The target is an SCP2 sterol-binding domain-containing protein.

Target sequence: MADSGTGGIGGASGAEGIAGLDFASVTPEEFAKIVKGLSGKEITEIAQDGELRARILAEVFARMERQFKPDVAGSLKALIRWKITGVEEVVYETEIAEGTCTVREGRSDAEPRVTLIMSDAEFLKLVSGNASPVTMFMMRKVKIAGDVALASGLTRYFDIPKA

Starting binder sequence: SSEDLDEKLKELFYMLKEILEEIDSAKSAYEKIKLLLKLIKKLKKMKKNTKNEEFKEELKENIKYAKEMKKKYKKEYKKEWKDIIKIIKQ

The predicted pose of the binder on its target:
């Protein structure tokens, strides 16, 4: 029942694959392959189903929290604001401090160290390893406000493959 | 090493930020194309000088896109810009 909103052409494999995905158990390489196999049309169809979009974003951000690498982050202290611009803007914040990473939906009153602005498609590509922050910036697919140095190496703090 | 890659990506990012800002503020097609040729030359030099295969692939993608941007600016302008294009192709 949770998967009802994905009805694209041939969508049984692409869009339904991600809609039914166990985000907690899928390997980084498997996630990268699934996202790489999604067409822009399939991602657009997913994003138009507001309940499905919200669930996938929540699951992907929860996955980011689980994939965090405390040893790589060391003493990093950063509040990262994500603005995902799809059908409507969805805001998430990632707070890294003291070797922990907490992700939450919504905009806090705190001033973020960096704000990243991108579409649903670009977000999925970034967090799955199918695009790098630097190349996305070059291609104008992400807007970055604040600490660009943090943004340039952001994915190294998470278990994300270089696909 | 992954540390080496991270440092190189950071360097690339700062260079891209600087040149892209110059391109955005440039007032003429000639200046934008000139800046893109400068960017492509820098990216190719970085690609030649690195042994890191991931960084080489990153640079290949950036070079490809810089060439697409240059082509876009050429397309947006009229035929009389042929002399500018000729100079820039050096």
């Amino acid at each position: 029942m949770a998967d009802s909103g994905t009805g694209g052409i041939g969508g049984a494999s692409g869009a339904e694959g991600i809609a039914g995905l166990d985000f907690a158990s899928v390997t980084p390489e498997e996630f990268a392959k699934i996202v790489k196999g999604l067409s822009g049309k399939e991602i657009t169809e997913i994003a138009q189903d507001g309940e499905l979009r919200a669930r996938i974003l929540a699951e992907v951000f929860a996955r980011m929290e689980r994939q965090f690498k405390p040893d790589v982050a060391g003493s990093l202290k950063a509040l990262i604001r994500w603005k995902i611009t799809g059908v409507e803007e969805v805001v998430y914040e990632t707070e890294i401090a003291e070797g922990t990473c907490t992700v939450r939906e919504g905009r806090s009153d705190a001033e973020p160290r960096v704000t990243l602005i991108m579409s649903d498609a670009e977000f999925l590509k970034l967090v799955s390893g199918n695009a790098s922050p630097v190349t996305m910036f070059m291609m104008r697919k992400v807007k970055i406000a604040g600490d660009v140095a943090l943004a340039s190496g952001l994915t190294r703090y998470f278990d994300i493959p270089k696909a | 090493s992954s540390e080496d890659l991270d440092e190189k990506l950071k360097e690339l990012f700062y260079m891209l930020k600087e040149i892209l800002e110059e391109i955005d503020s440039a007032k003429s097609a000639y200046e934008k194309i000139k800046l893109l040729l400068k960017l492509i030359k820098k990216l190719k030099k970085m690609k030649k000088n690195t042994k890191n295969e991931e960084f080489k692939e990153e640079l290949k993608e950036n070079i490809k896109y810089a060439k697409e941007m240059k082509k876009k600016y050429k397309k947006e302008y009229k035929k009389e810009w042929k002399d500018i294009i000729k100079i820039i192709k050096q």

Every structure and binding outcome here comes from computational prediction, not from measurement.

## Design 1

Does changing the binder with Tyr14Trp and Asp24Phe strengthen, weaken or preserve binding?

Prediction: Weakens it, by this estimate.

Both sit on the binder's first helix. Tyr14 touches target Val148 and Ala149, while tryptophan keeps only Val148. Phe24 lies against target Arg140 but cannot make aspartate's salt bridge. Either loss could matter. The starting binder remains the reference, the best design so far, and only improvements carry forward.

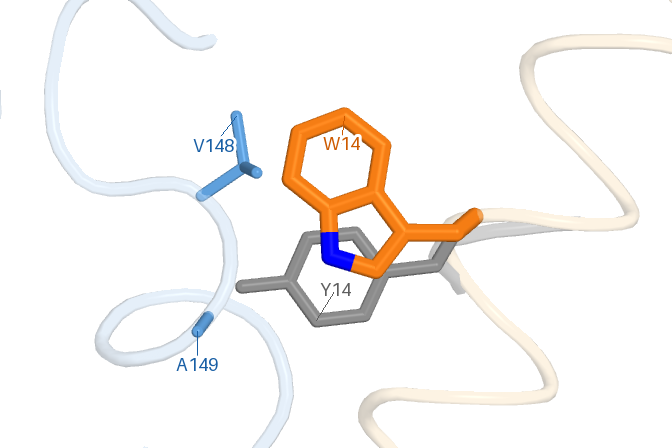
Tyr14Trp near target Val148 and Ala149, with the old side chain gray, the new one orange and target residues blue. Dashes in these pictures mark polar contacts in a single prediction; some don't hold up in repeat predictions, and the text doesn't count them.

## Design 2

Do Asp6Gln and Tyr65His improve complementarity with the target?

Prediction: No, binding is essentially unchanged.

Position 6 trades a salt bridge with target Arg156 for a hydrogen bond to Ala149's backbone. On the binder's third helix, His65 keeps tyrosine's contacts with target Met138 and Met139 and adds Thr135. The salt bridge seems replaceable.

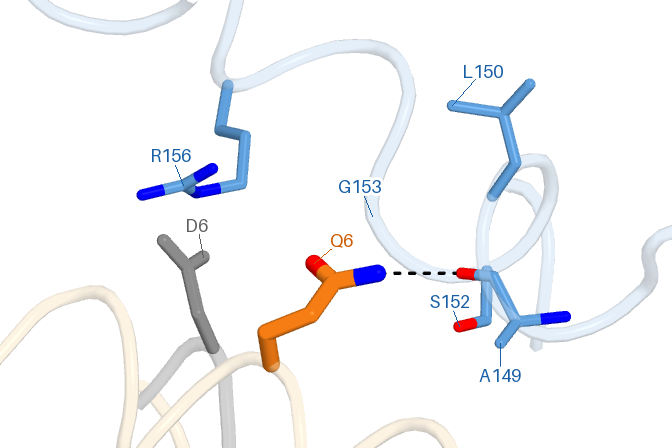
Asp6Gln near target Ala149 and Arg156.

## Design 3

After Leu12Ala and Phe13Tyr, how well does this binder bind?

Prediction: Probably far less well than before.

No reliable complex emerges. In the reference, Leu12 covers target Val134, and Phe13 nestles among Val134, Phe137, Ile144, Val148 and Ser152. Alanine may leave a gap, and tyrosine's hydroxyl may suit this largely nonpolar pocket poorly.

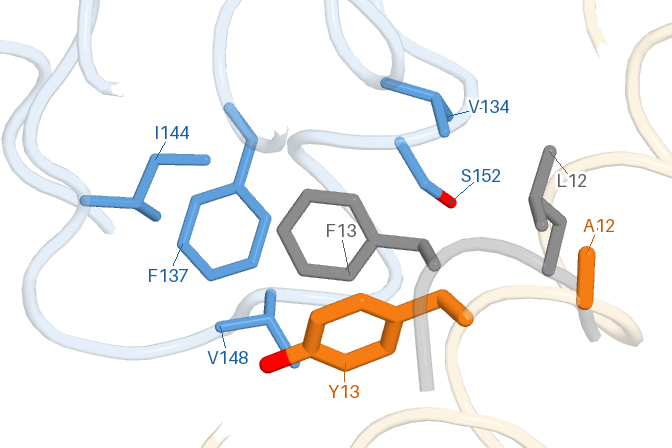
Phe13Tyr and Leu12Ala, laid onto the reference pose, near target Val134, Phe137 and Val148.

## Design 4

Does the Asp6Glu, Leu39Tyr variant show enhanced affinity over the reference?

Prediction: No, diminished.

Its placement is uncertain. Glutamate preserves the charge facing target Arg156, so suspicion falls more on the binder's second helix, where a bulky tyrosine replaces a leucine touching target Met138. Neither change is tested alone.

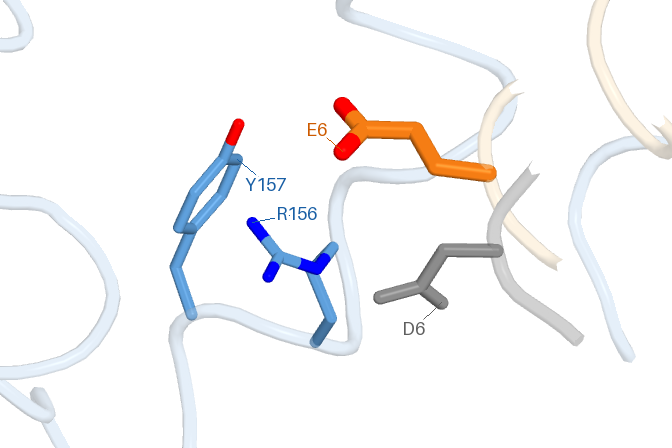
Asp6Glu near target Arg156 and Tyr157.

## Design 5

What is your estimate for binding with Leu20Phe, Asp24Glu, Ala66Arg and Met69Phe?

Prediction: It weakens greatly.

The model finds no convincing arrangement. Leu20 normally meets target Phe137 and Met138, Asp24 pairs with Arg140, and binder Ala66 and Met69 just graze Met138. Enlarging all four side chains may overcrowd this patch.

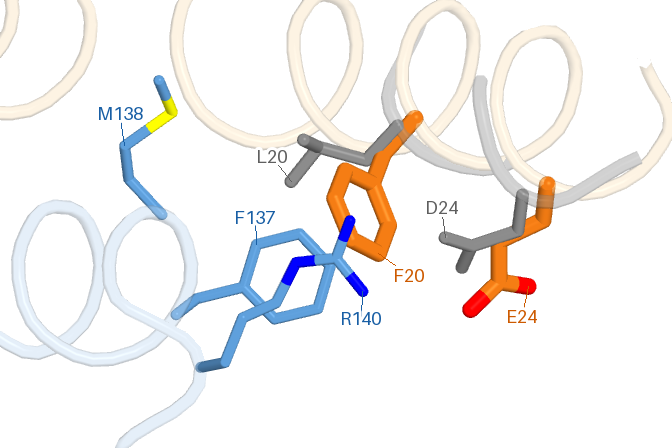
Leu20Phe and Asp24Glu, laid onto the reference pose, near target Phe137, Met138 and Arg140.

## Design 6

Do Phe13Trp and Asn62Gln make the interface fit better?

Prediction: No, binding worsens sharply.

The binder has no dependable position on the target. Tryptophan may be too large for Phe13's pocket. Asn62 hydrogen-bonds to target Thr135 and touches Met138, and glutamine's extra carbon could misplace the amide.

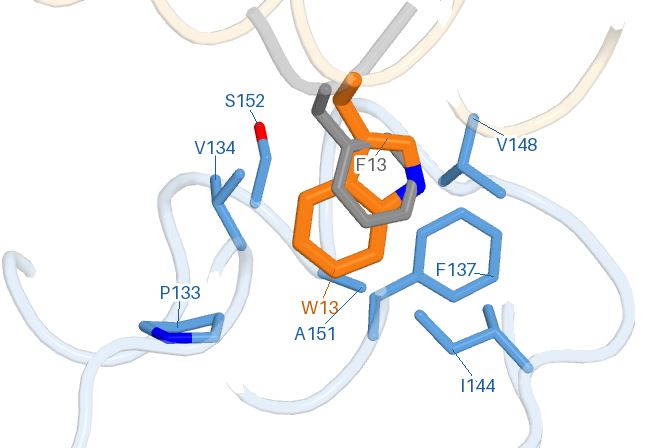
Phe13Trp among target Val134, Phe137, Ile144 and Val148.

## Design 7

How well does the binder hold on after Leu16Phe and Glu58Arg?

Prediction: Probably much less well.

The complex is unresolved. Leu16 rests against target Phe137 and Met138, where a rigid ring may not fit. Glu58 accepts hydrogen bonds from target Ser132 and Thr135, a role that arginine, a donor, is poorly equipped to fill.

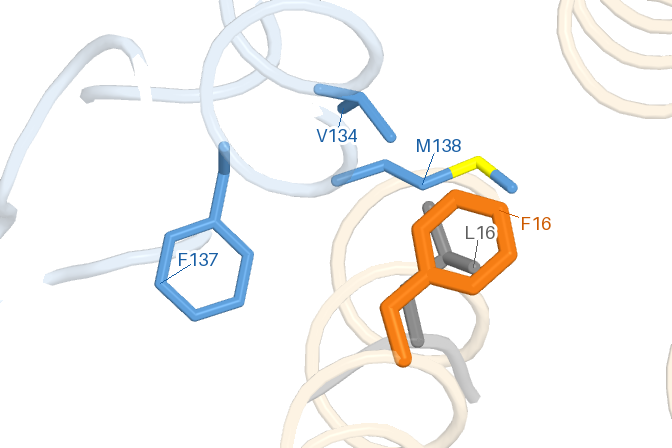
Leu16Phe near target Val134, Phe137 and Met138.

## Design 8

Is affinity enhanced over the reference with Leu12Met and Gln90Asp?

Prediction: Yes, enhanced.

Methionine touches target Val134 just as leucine does, perhaps fitting better because it is flexible. Position 90, the binder's last residue, makes no lasting target contact either way. The contacts alone do not explain the gain. Both changes enter the reference.

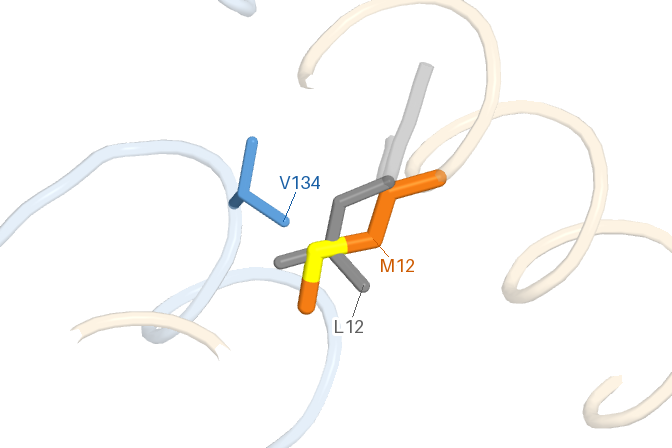
Leu12Met beside target Val134.

## Design 9

Would you expect Leu20Gln and Tyr65Met to strengthen, weaken or preserve binding?

Prediction: They weaken it greatly, by this estimate.

Gln20 gains hydrogen bonds to target Arg140 and the backbones of Phe137 and Met138, but gives up leucine's nonpolar contact with Phe137. Met65 gains target Thr135 and loses Met139. Elsewhere, binder Glu54 leaves target Lys162, and Glu58 loses a hydrogen bond to Thr135. The new bonds apparently cannot repay these losses.

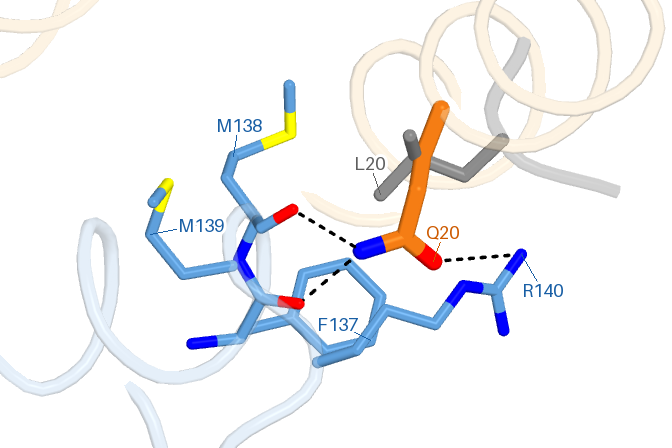
Leu20Gln near target Phe137, Met138 and Arg140.

## Design 10

Does complementarity improve with Glu61Lys and Tyr65Trp?

Prediction: No, binding becomes much worse.

Trp65 meets target Met138 and Met139, as tyrosine does, and position 61 only brushes Thr135 before and after, with lysine also grazing Ala163. Such similar contacts leave the drop unexplained, though added bulk or reversed charge could contribute.

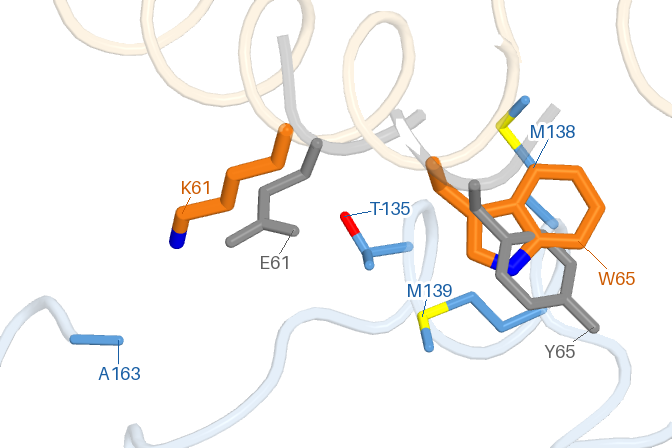
Tyr65Trp and Glu61Lys near target Thr135, Met138 and Met139.

## Design 11

After Phe13Leu, Asn62Glu, Tyr65Leu and Ala66Lys, how does binding compare?

Prediction: Probably far weaker than before.

No trustworthy pose appears. Leucine keeps position 13 nonpolar, while the other changes cluster around target Met138, removing a ring and introducing two charges. That cluster may be responsible, but the effects cannot be separated here.

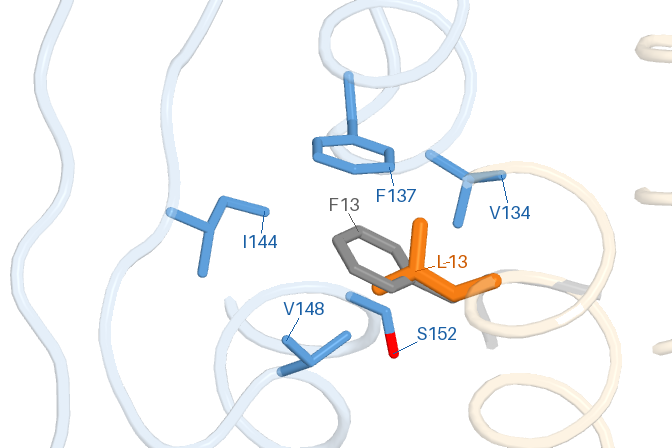
Phe13Leu among target Val134, Phe137, Ile144 and Val148.

## Design 12

Does the Met12Asp, Glu54Asp variant have greater affinity than the reference?

Prediction: No, greatly diminished.

The binding geometry is unclear. Asp12 would put a charge against nonpolar target Val134, which is probably costly. Glu54 forms a salt bridge with target Lys162, and the shorter aspartate may not reach.

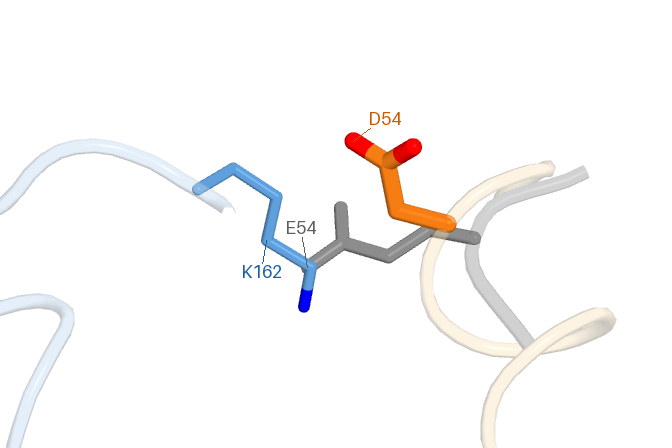
Glu54Asp near target Lys162.

## Design 13

What is your best estimate of the effect of Asp6Ala and Leu20Lys?

Prediction: Binding weakens greatly.

The model cannot place the binder with confidence. Alanine removes the salt bridge to target Arg156, although Design 2 tolerates that loss. The likelier problem is Lys20, which would bring positive charge to nonpolar target Phe137 and Met138, close to Arg140.

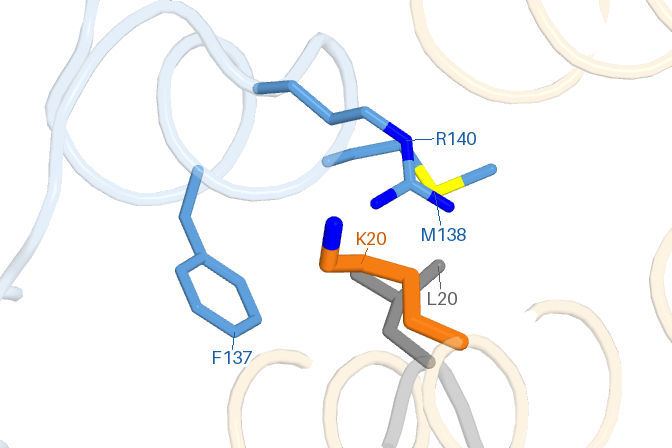
Leu20Lys near target Phe137, Met138 and Arg140.

## Design 14

Do Leu20Val, Glu54Gly, Glu58Ser and Tyr65Trp improve the match to the target?

Prediction: No, binding worsens considerably.

No clear docking results. Valine shortens the reach toward target Phe137 and Met138, Gly54 cannot pair with Lys162, and Ser58 may fall short of Ser132 and Thr135. Trp65 again adds bulk beside Met139. Several losses probably accumulate.

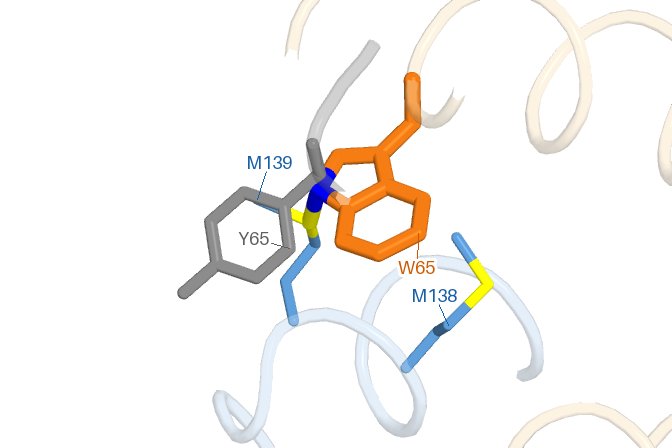
Tyr65Trp near target Met138 and Met139.

## Design 15

With Ser2Glu, Lys10Ala, Phe13Leu and Tyr14Lys, how well does this binder bind?

Prediction: Probably far better than before.

Leu13 retains phenylalanine's contacts, so the pocket does not appear to need a ring, and Design 11 more likely suffers from its other changes. Ala10 keeps touching target Ala149 and gains a backbone hydrogen bond to Ser152. Lys14, like tyrosine, lies against target Val148. Ser2 grazes target Arg156, while Glu2 has no steady partner.

Smaller side chains at 10 and 13 may let the helix settle closer, though no single change can claim the credit. All four join the reference.

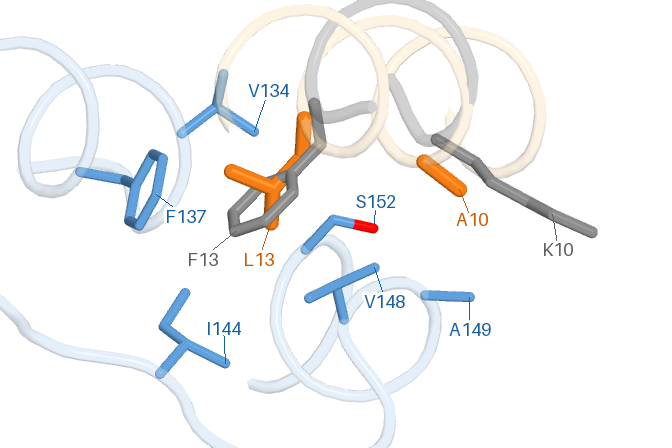
Phe13Leu and Lys10Ala near target Phe137, Val148, Ala149 and Ser152.

## Design 16

Does the Asp6Ser, Leu13Val, Leu20Met, Asp24Asn variant show enhanced affinity?

Prediction: No, sharply diminished.

The pose is again unreliable. Ser6 and Asn24 remove the charges that pair with target Arg156 and Arg140. Valine may underfill the pocket at 13, and methionine may fit differently against target Phe137 and Met138.

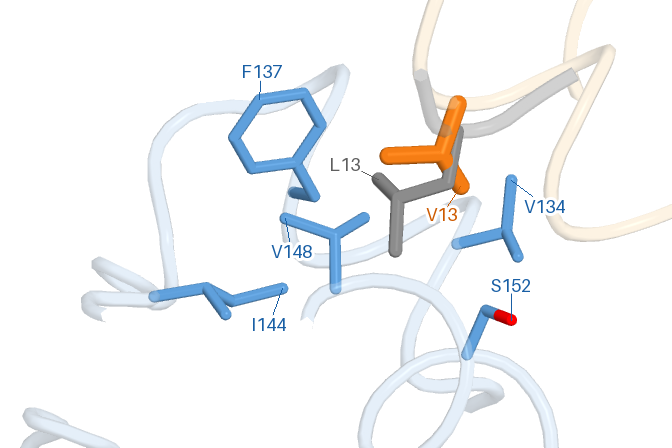
Leu13Val among target Val134, Phe137, Ile144 and Val148.

## Design 17

Do you estimate that Asp6Leu and Ile87Lys strengthen, weaken or preserve binding?

Prediction: They strengthen it.

Leu6 exchanges the salt bridge for close contact with target Gly153 and Arg156, and binder Glu2 takes over pairing with that arginine. Binder Leu9 gains target Ser152, while Leu13 trades Ile144 for Ala151. Position 87 has no steady target contact before or after. Adding nonpolar contact while keeping a charge partner plausibly helps, though Leu6 is not tested alone. Both changes carry forward.

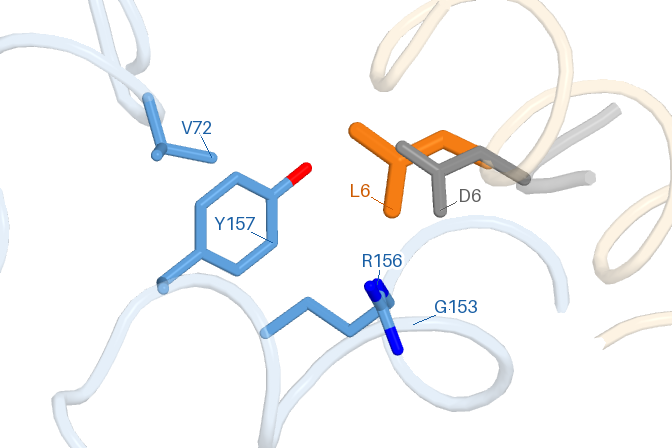
Asp6Leu near target Gly153 and Arg156.

## What this target wants

Design 17 is the best overall, predicted to bind far better than the start, with a confidently modelled interface. It carries Ser2Glu, Asp6Leu, Lys10Ala, Leu12Met, Phe13Leu, Tyr14Lys, Ile87Lys and Gln90Asp.

Final sequence: SEEDLLEKLAEMLKMLKEILEEIDSAKSAYEKIKLLLKLIKKLKKMKKNTKNEEFKEELKENIKYAKEMKKKYKKEYKKEWKDIIKKIKD

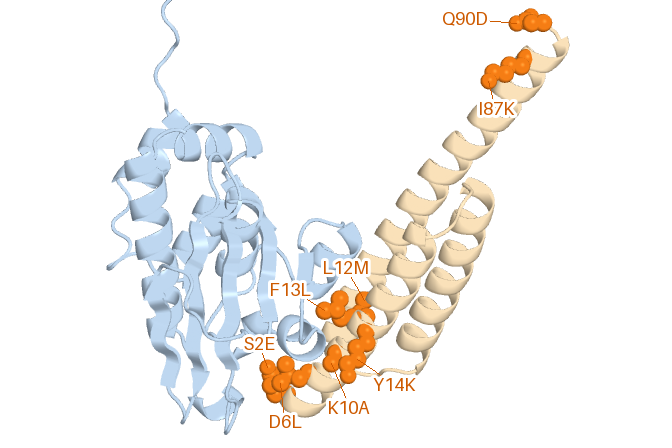
The final complex, with the target pale blue, the binder pale orange and side chains that differ from the start as orange spheres.

The predictions favor a nonpolar face on the binder's first helix: methionine at 12 and leucines at 13, 16 and 20, covering target Val134, Phe137, Met138 and Val148. They also favor a small Ala10 beside target Ala149 and Leu6 beside Gly153.

Around this core, they favor binder acids facing the target's positive charges: Glu2 with Arg156, Asp24 with Arg140, and Glu54 with Arg156 and Lys162. Binder Glu58 and Asn62 supply hydrogen bonds to target Thr135, while Leu39 and Tyr65 help cover Met138.

Because changes always come in groups, the warnings are inferences. The predictions disfavor charged or polar side chains at 12 and 20, larger rings at 13, and extra bulk or charge around target Met138.